Q: What is the target, and where does the binder sit?

A: It is a bacterial protein containing a DUF4253 domain. The site is mostly helical, mixing charged side chains with aromatic and small hydrophobic ones, and the binder is a nanobody. All structures and binding outcomes here are computed, with no experiment behind them.

Q: Here is the target sequence: MKVPTKNPYEVLGYFGMGGYNDCPLPAEQIAVAKYWYEKHGAVPAVITYDEIEFYVEKPVQTFEEAKKLAVEHYAFCYDIVDQCYGTFEKLADGLYKNIQWYFWWD

And the starting nanobody: EVQLQESGGGLVQAGGSLRLSCAASGSTFRILFMGWYRQAPGKQREVVAVIFRRGKTIYVDSVKGRFTISRDNAKNTVYLQMNSLKPEDTAVYYCNVLALGVGLLDEWGKGTLVTVSS

Here is the predicted structure of the unmutated complex.
């Protein structure tokens, strides 16, 4: 889906996702996505009612950077650790050099 | 903007304890998480402990059972109680906050030195 915006992170404002379970509100999603775009060139590529997938231009290159990023990911979406990866360290392993980020809210 | 003020570092003998504090102040903001990272000479900065908005905590394995992170919500202050300190814990400890104000703010303190003598 193509949307009329010059800033890729603003696409989250067009889908009405959020406000249920632990899913952030659209404005919070945009603020986080802008932050990740500026730091990692991460852009939303797939958005559904309960999933967001980013493609990442500048993936983290060290495990310690991946752990810092995992803290941010956990703050954005608790379910990716609590119901998927199981541990913070496994999330960090999944982020290390990864050009895709995946979020799902139950 | 958010400003961070750290305190509590110093020199301590192995087996001893220290308590670090970090207060966040500034314009209207909502804290998503606060935490502590550390950097030993010649090493990358590593996460130590983080406390999230809803109270969940995480710790790096090497400090589990020895360090406790806690928060005073009324003061926007995070604490790190460090018990059973080891020489390997020697590092500069940095407070970190991710906060939502006008945009998302990733702010770091200036750091406080913890030295654990053997």
């Amino acid at each position: 889906m193509k949307v009329p915006t010059k800033n890729p992170y603003e696409v989250l404002g067009y889908f009405g996702m959020g406000g249920y379970n632990d899913c952030p509100l659209p404005a919070e999603q945009i603020a986080v996505a802008k932050y990740w775009y500026e730091k990692h060139g991460a852009v939303p590529a797939v958005i559904t009612y309960d999933e967001i997938e980013f493609y990442v231009e500048k993936p983290v290159q060290t495990f310690e950077e991946a752990k810092k990023l995992a803290v941010e990911h956990y703050a954005f979406c608790y379910d990716i650790v609590d119901q998927c990866y199981g541990t913070f360290e496994k999330l960090a392993d999944g982020l290390y050099k990864n050009i895709q980020w995946y979020f799902w809210w139950d | 903007e958010v400003q961070l003020q750290e305190s509590g570092g110093g020199l301590v003998q192995a087996g001893g304890s220290l308590r670090l504090s970090c207060a966040a102040s500034g314009s209207t903001f909502r804290i998503l998480f606060m935490g502590w990272y550390r950097q030993a000479p010649g090493k990358q900065r590593e996460v130590v402990a983080v406390i999230f908005r809803r109270g969940k905590t995480i710790y790096v394995d090497s400090v589990k059972g020895r360090f406790t992170i806690s928060r005073d919500n009324a003061k926007n202050t995070v604490y790190l109680q460090m018990n059973s300190l080891k020489p390997e814990d020697t590092a500069v400890y940095y407070c970190n906050v991710l906060a939502l104000g006008v945009g998302l703010l990733d702010e770091w303190g200036k750091g406080t030195l913890v030295t654990v003598s053997s």

With sequential numbering rather than an antibody scheme, what touches what?

A: Binder Phe33, Val50 and Phe52 cover the area around target Val71, while binder Ile58 meets target Phe88. In CDR3, Leu98, Leu104 and Asp106 gather around target Tyr35. This design is the first reference, and each step alters the best nanobody so far.

Q: What does replacing aspartate 106 with isoleucine do?

A: It is predicted to destabilize the complex severely. Asp106 hydrogen-bonds to target Tyr35 and forms salt bridges with target Lys39 and Lys68. Isoleucine can do neither, which may be why the variant has no reliable pose.

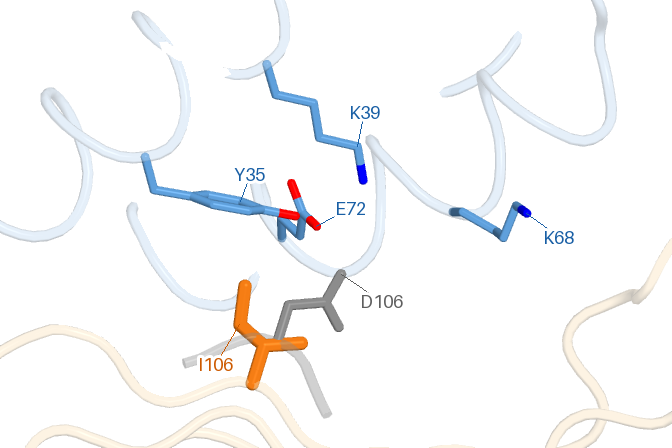
Aspartate 106 (gray) to isoleucine (orange), with target Tyr35, Lys39, Lys68 and Glu72 in blue. The close-ups each come from a single predicted structure, whose polar contacts are dashed; a bond that most other predictions lack is treated as absent in the text.

Q: What about phenylalanine 33 to tryptophan, isoleucine 58 to tyrosine, leucine 104 to isoleucine and aspartate 106 to serine?

A: Predicted affinity decreases sharply. The original residues reach target Val71, Phe88 and Tyr35, so several patches change at once. The new contacts are uncertain, and this step cannot apportion blame.

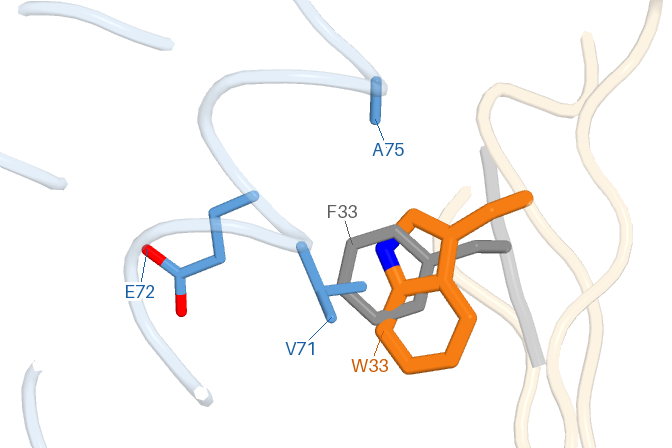
Phenylalanine 33 to tryptophan, with target Val71, Glu72 and Ala75.

Q: And aspartate 106 to tyrosine?

A: That is predicted to be highly damaging, with no dependable placement. Tyrosine can hydrogen-bond, but it is bulky and offers the target lysines no negative charge.

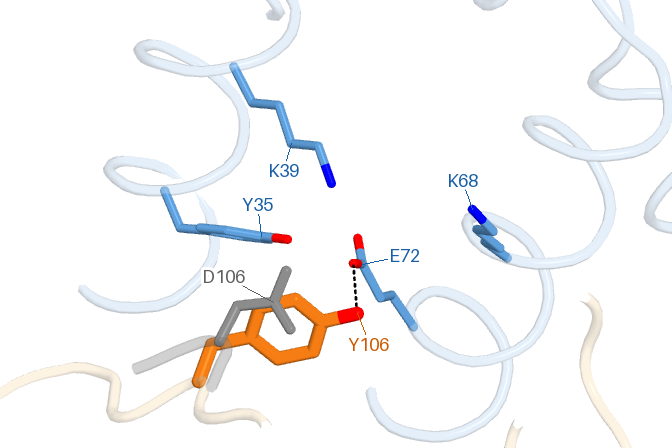
Aspartate 106 to tyrosine, near target Tyr35, Lys39 and Lys68.

Q: How does leucine 98 to threonine fare?

A: The variant is much less likely to bind, by the model. Leu98 rests against target Tyr35, and a shorter, more polar side chain may support that packing poorly, though its own contacts are unresolved.

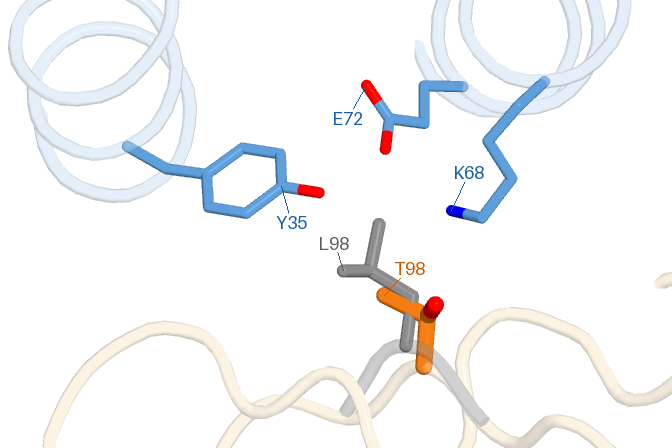
Leucine 98 to threonine, with target Tyr35, Lys68 and Glu72.

Q: Phenylalanine 33 to arginine?

A: It is predicted to be strongly deleterious. This CDR1 ring lies against target Val71, Glu72 and Ala75. Arginine could in principle pair with the glutamate, but no convincing pose emerges, suggesting that a long, charged chain suits this largely nonpolar spot badly.

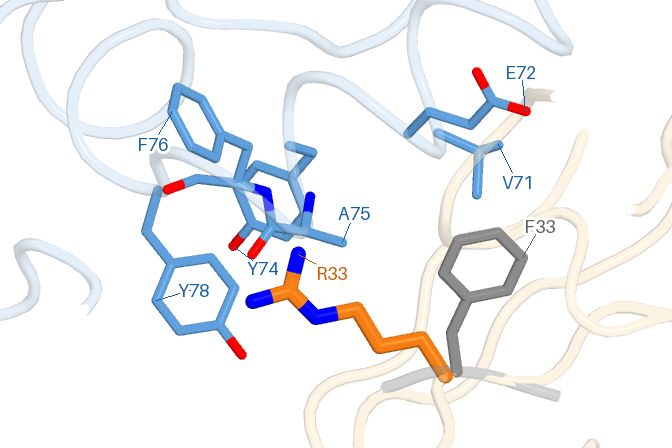
Phenylalanine 33 to arginine, overlaid on the reference pose by target Val71, Glu72 and Ala75.

Q: Arginine 30 to tyrosine?

A: Predicted affinity decreases greatly. Arg30, also in CDR1, forms a salt bridge with target Glu28 that tyrosine cannot reproduce. That may matter in this reference, but the variant's placement is too uncertain to tell.

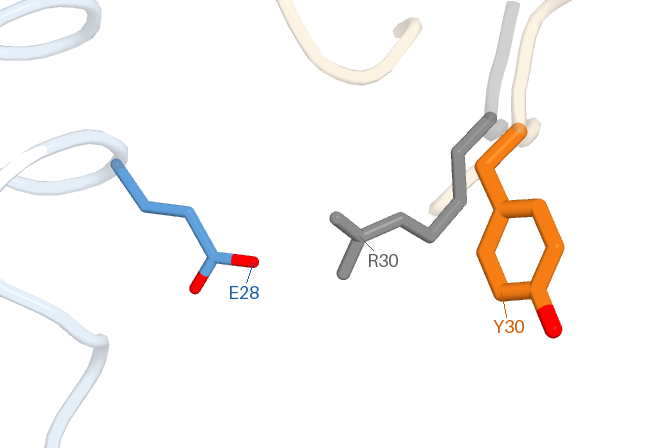
Arginine 30 to tyrosine, overlaid on the reference pose beside target Glu28.

Q: What does phenylalanine 33 to tryptophan do alone?

A: It is predicted to destabilize the complex markedly, leaving no trustworthy pose. The larger ring probably fits poorly where phenylalanine meets target Val71 and Ala75.

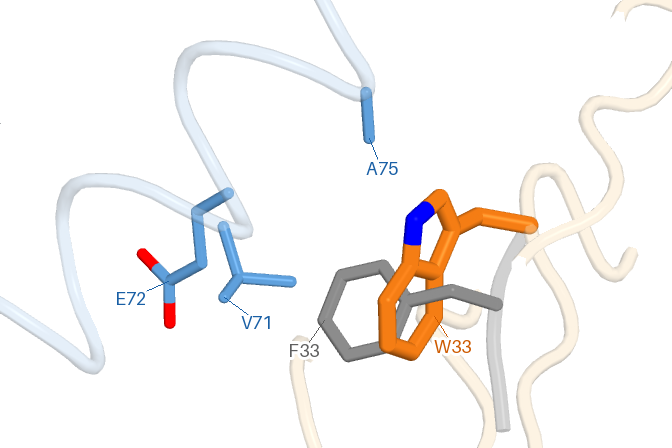
Phenylalanine 33 to tryptophan, facing target Val71, Glu72 and Ala75.

Q: Consider phenylalanine 52 to methionine, isoleucine 58 to valine, leucine 100 to arginine and leucine 104 to methionine.

A: Together they are predicted to be neutral, and the reference stays. In CDR2, Met52 keeps target Tyr74 and Ala75 while trading Val71 for Tyr78, and Val58 touches target Tyr74 as well as Phe88. Binder Arg100 meets target Ala27, whereas leucine only grazes Glu28 and Ala31. Binder Met104 adds target Ala31 to Val32 and Tyr35. Preserved hydrophobic packing plausibly explains the tolerance.

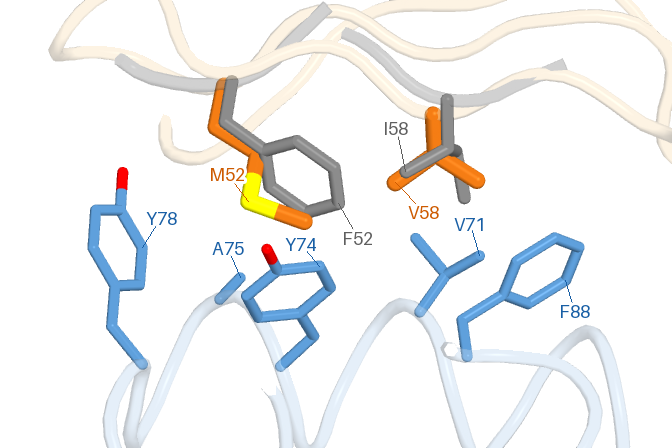
Phenylalanine 52 to methionine and isoleucine 58 to valine, with target Tyr74, Tyr78 and Phe88.

Q: And aspartate 106 to serine by itself?

A: By the model, binding becomes far less likely, and the pose is unsettled. Serine is small and polar, yet fares like isoleucine and tyrosine, which points to the missing carboxylate as the shared problem.

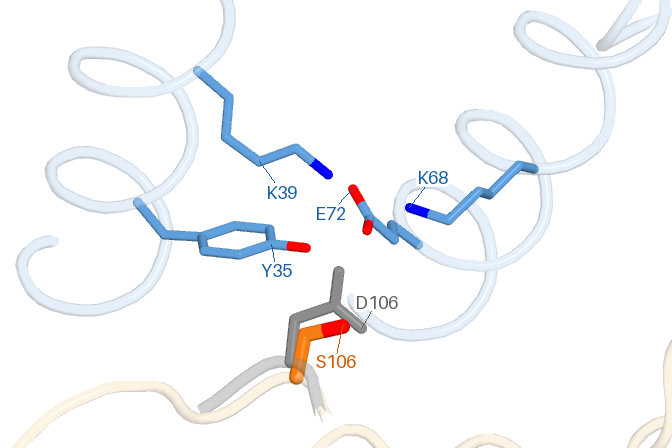
Aspartate 106 to serine, with target Tyr35, Lys39 and Lys68.

Q: What of phenylalanine 33 to tryptophan, arginine 53 to lysine, arginine 54 to tyrosine and isoleucine 58 to valine?

A: The set is predicted to be very damaging, and its contacts cannot be assigned. Binder Arg53 only brushes the target, but Arg54 has a salt bridge with target Asp22 that tyrosine cannot keep. The tryptophan, already deleterious alone, could suffice to explain the result.

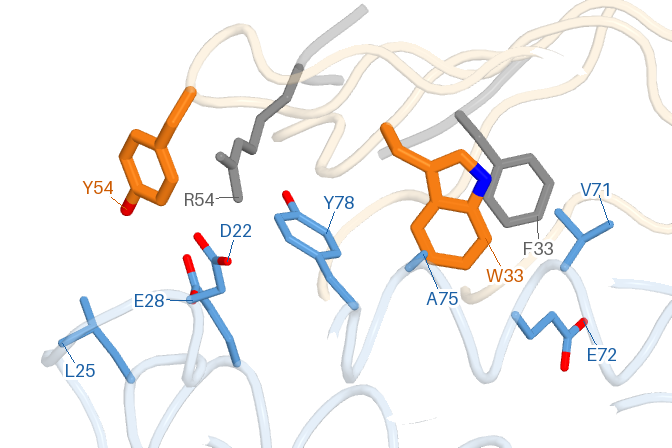
Phenylalanine 33 to tryptophan and arginine 54 to tyrosine, with target Asp22, Val71 and Tyr78.

Q: Phenylalanine 33 to histidine?

A: This is predicted to be beneficial, and the variant becomes the reference. The smaller, more polar ring keeps target Ala75 but gives up Val71 and Glu72. Binder Leu98 shifts from target Tyr35 to Glu72, and binder Leu100 gains target Ala75 and Phe76. Salt bridges from binder Arg30 to target Glu28 and from binder Asp106 to target Lys39 disappear. Histidine may leave room for CDR3 to settle differently.

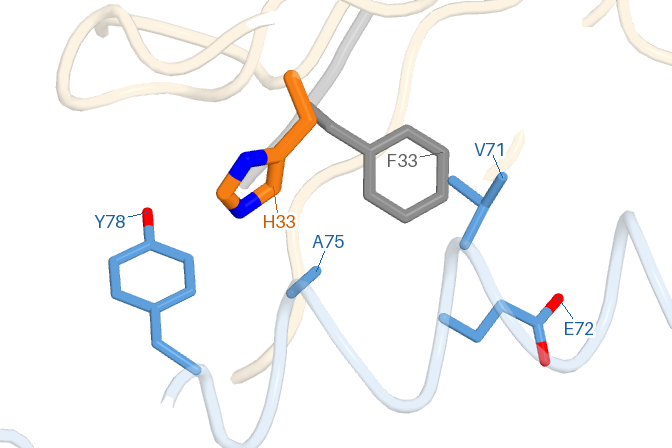
Phenylalanine 33 to histidine, with target Val71, Glu72, Ala75 and Tyr78.

Q: On that reference, what does isoleucine 58 to phenylalanine do?

A: Predicted affinity decreases steeply. Either side chain contacts target Phe88. Elsewhere, those salt bridges return and binder His33 gains target Val71, while binder Leu98 and Leu100 lose their new packing. The local contact does not explain the drop, though the CDR3 shift might.

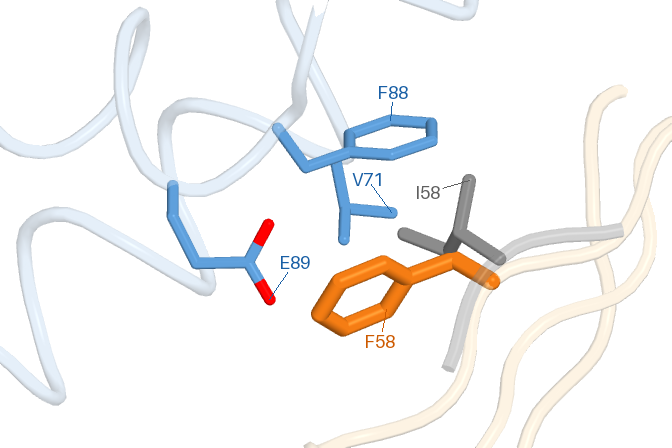
Isoleucine 58 to phenylalanine, with target Val71, Phe88 and Glu89.

Q: Take isoleucine 58 to valine, asparagine 96 to aspartate, leucine 100 to tryptophan and valine 102 to leucine.

A: They are predicted to destabilize the complex greatly. In the reference CDR3, Asn96 skims target Lys68, Leu100 lies on target Glu72, Ala75 and Phe76, and Val102 meets target Ala27. Larger residues might crowd this loop, but without a credible pose the cause stays open.

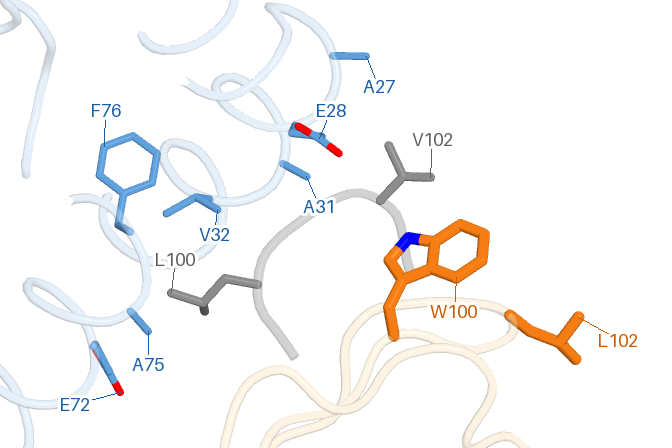
Leucine 100 to tryptophan and valine 102 to leucine, overlaid on the reference pose near target Ala27, Ala75 and Phe76.

Q: Histidine 33 to aspartate, phenylalanine 52 to tryptophan, isoleucine 58 to glutamine and leucine 104 to tyrosine?

A: This combination is predicted to be severely deleterious, with no clear placement. It puts charged or polar groups where the binder meets target Ala75 and Phe88, and adds bulk against target Tyr74 and Tyr35. Either could spoil the packing.

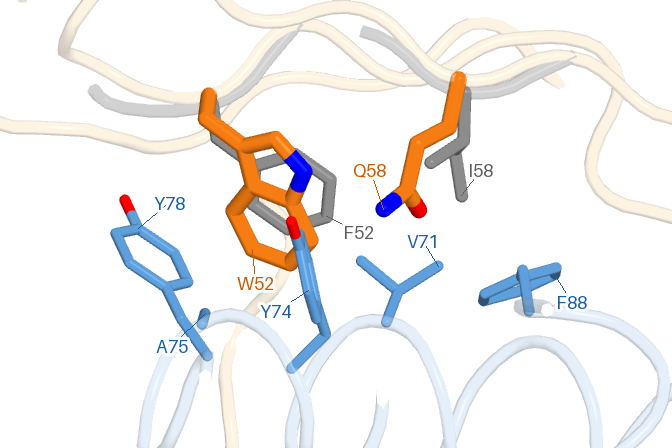
Phenylalanine 52 to tryptophan and isoleucine 58 to glutamine, overlaid on the reference pose with target Tyr74 and Phe88.

Q: How about leucine 32 to isoleucine, histidine 33 to arginine, valine 102 to arginine and aspartate 106 to tyrosine?

A: The model finds this variant far less likely to bind and cannot place it securely. Binder Leu32 has no consistent contact to lose, while Val102 touches target Ala27. Arginine at 33 and tyrosine at 106, each damaging alone in the starting nanobody, are the likelier causes.

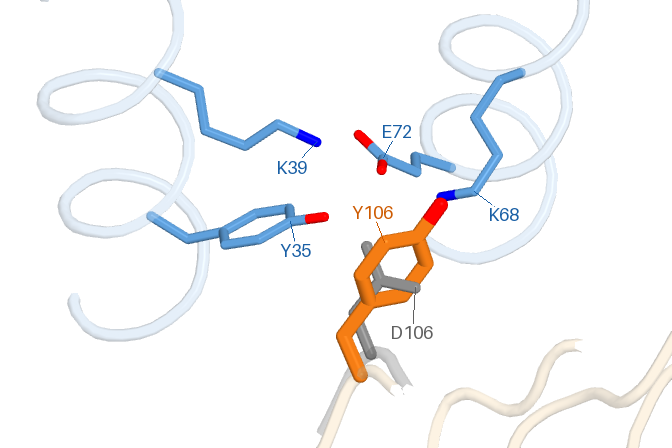
Aspartate 106 to tyrosine, overlaid on the reference pose with target Tyr35, Lys39 and Lys68.

Q: What about arginine 30 to isoleucine, lysine 56 to serine, isoleucine 58 to phenylalanine and leucine 98 to alanine?

A: They are predicted to stabilize the complex, and all four enter the reference. Binder Ser56 hydrogen-bonds to target Tyr74, which lysine only leans against, and binder Phe58 retains target Phe88. Binder position 30 has no lasting contact before or after, and Ala98 lets go of target Glu72.

Elsewhere, binder His33 gains target Val71, binder Arg53 forms a salt bridge with target Glu28, and binder Arg54 adds a backbone hydrogen bond with target Tyr78. CDR3 loses some packing, so the interface seems to rely more on CDR2. No single replacement can be credited, and since Phe58 alone is damaging, its effect appears to depend on the others.

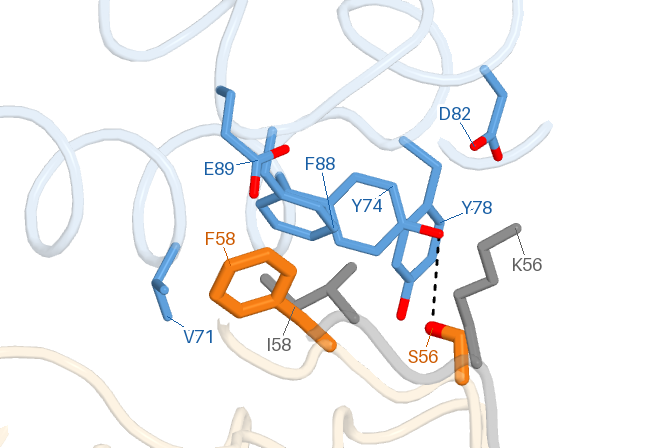
Lysine 56 to serine and isoleucine 58 to phenylalanine, with target Tyr74, Tyr78 and Phe88.

Q: From there, phenylalanine 52 to tyrosine, arginine 53 to serine, serine 56 to lysine and aspartate 106 to tyrosine?

A: Predicted affinity decreases drastically, and the pose is indeterminate. The binder gives up the charges that pair with target Glu28 and Lys68, along with the serine bonded to target Tyr74, and brings a hydroxyl to the Val71 patch. Any of these may contribute.

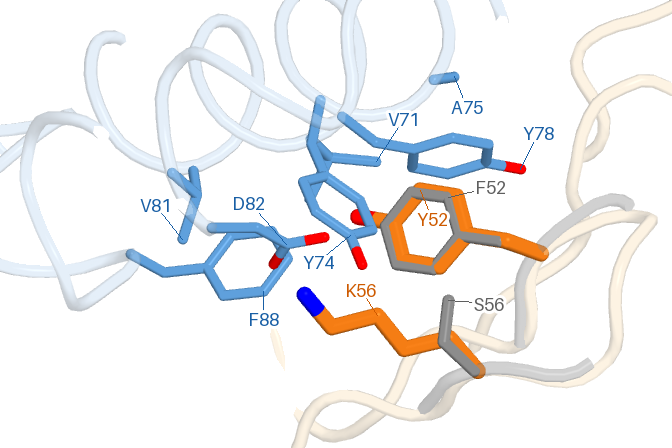
Phenylalanine 52 to tyrosine and serine 56 to lysine, overlaid on the reference pose near target Val71, Tyr74 and Asp82.

Q: Arginine 54 to glycine, serine 56 to aspartate, leucine 100 to tyrosine and aspartate 106 to lysine?

A: These are predicted to be heavily damaging. Glycine removes the side chain that engages target Asp22 and Tyr78, and lysine puts a positive charge where aspartate pairs with target Lys68. Repulsion is plausible, although no firm pose shows it.

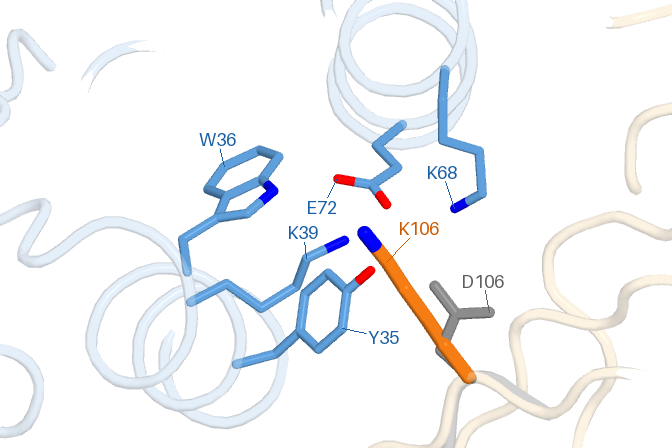
Aspartate 106 to lysine, overlaid on the reference pose with target Tyr35, Lys39 and Lys68.

Q: And aspartate 106 to tyrosine alone, on this reference?

A: It is predicted to destabilize the complex substantially. Tyr106 packs against target Glu72 and hydrogen-bonds to it, replacing aspartate's links to Tyr35 and Lys68. Binder framework residues Gln44 and Val47 also lose target Thr62 and Lys67, respectively. Relieving the like-charge approach to Glu72 apparently does not repay these losses.

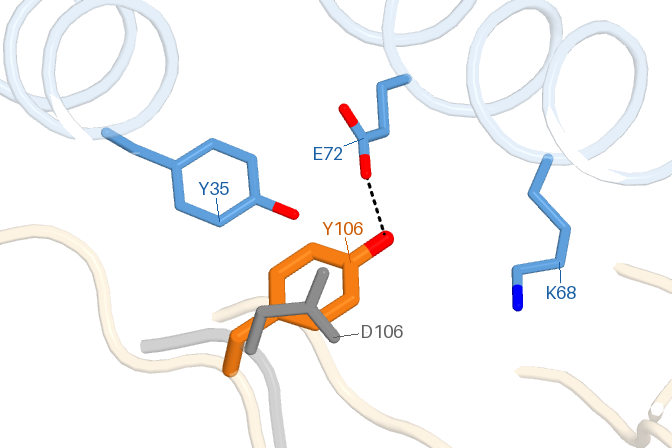
Aspartate 106 to tyrosine, with target Tyr35, Lys68 and Glu72.

Q: Which design is best overall?

A: The one carrying Ile30, His33, Ser56, Phe58 and Ala98. By the model it is much more likely to bind than the starting nanobody, though confidence in its interface is moderate.

Its sequence is: EVQLQESGGGLVQAGGSLRLSCAASGSTFIILHMGWYRQAPGKQREVVAVIFRRGSTFYVDSVKGRFTISRDNAKNTVYLQMNSLKPEDTAVYYCNVAALGVGLLDEWGKGTLVTVSS

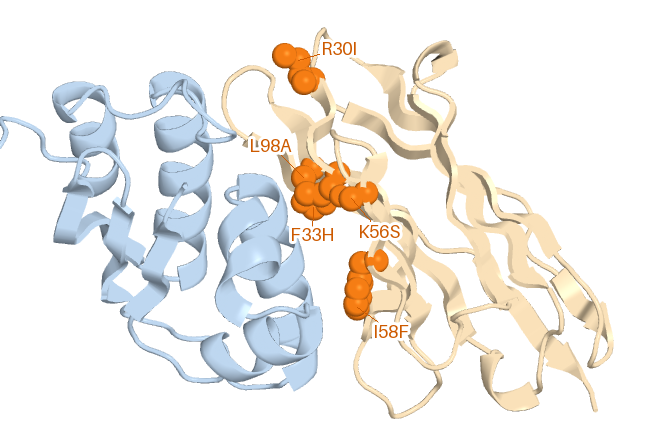
The final complex, with the target pale blue, the binder pale orange and side chains that differ from the start as orange spheres.

Q: So what does this target want from a binder?

A: The predictions favor aspartate at binder position 106, engaging target Tyr35 and Lys68, and a compact ring at 33, preferably histidine, against target Val71 and Ala75. Hydrophobic side chains at binder positions 52, 58 and 104 cover target Tyr74, Phe88 and Val32, respectively, with some latitude in shape. In the favored CDR2, Arg53 and Arg54 pair with target Glu28 and Asp22, and Ser56 bonds to target Tyr74, although none of the three is tested alone.

The predictions argue against removing the charge at binder position 106, or placing tryptophan or arginine at 33. Tyrosine at 30, threonine at 98 and phenylalanine at 58 are also disfavored singly, yet all three positions change in the best design, so replacements there are best judged in combination.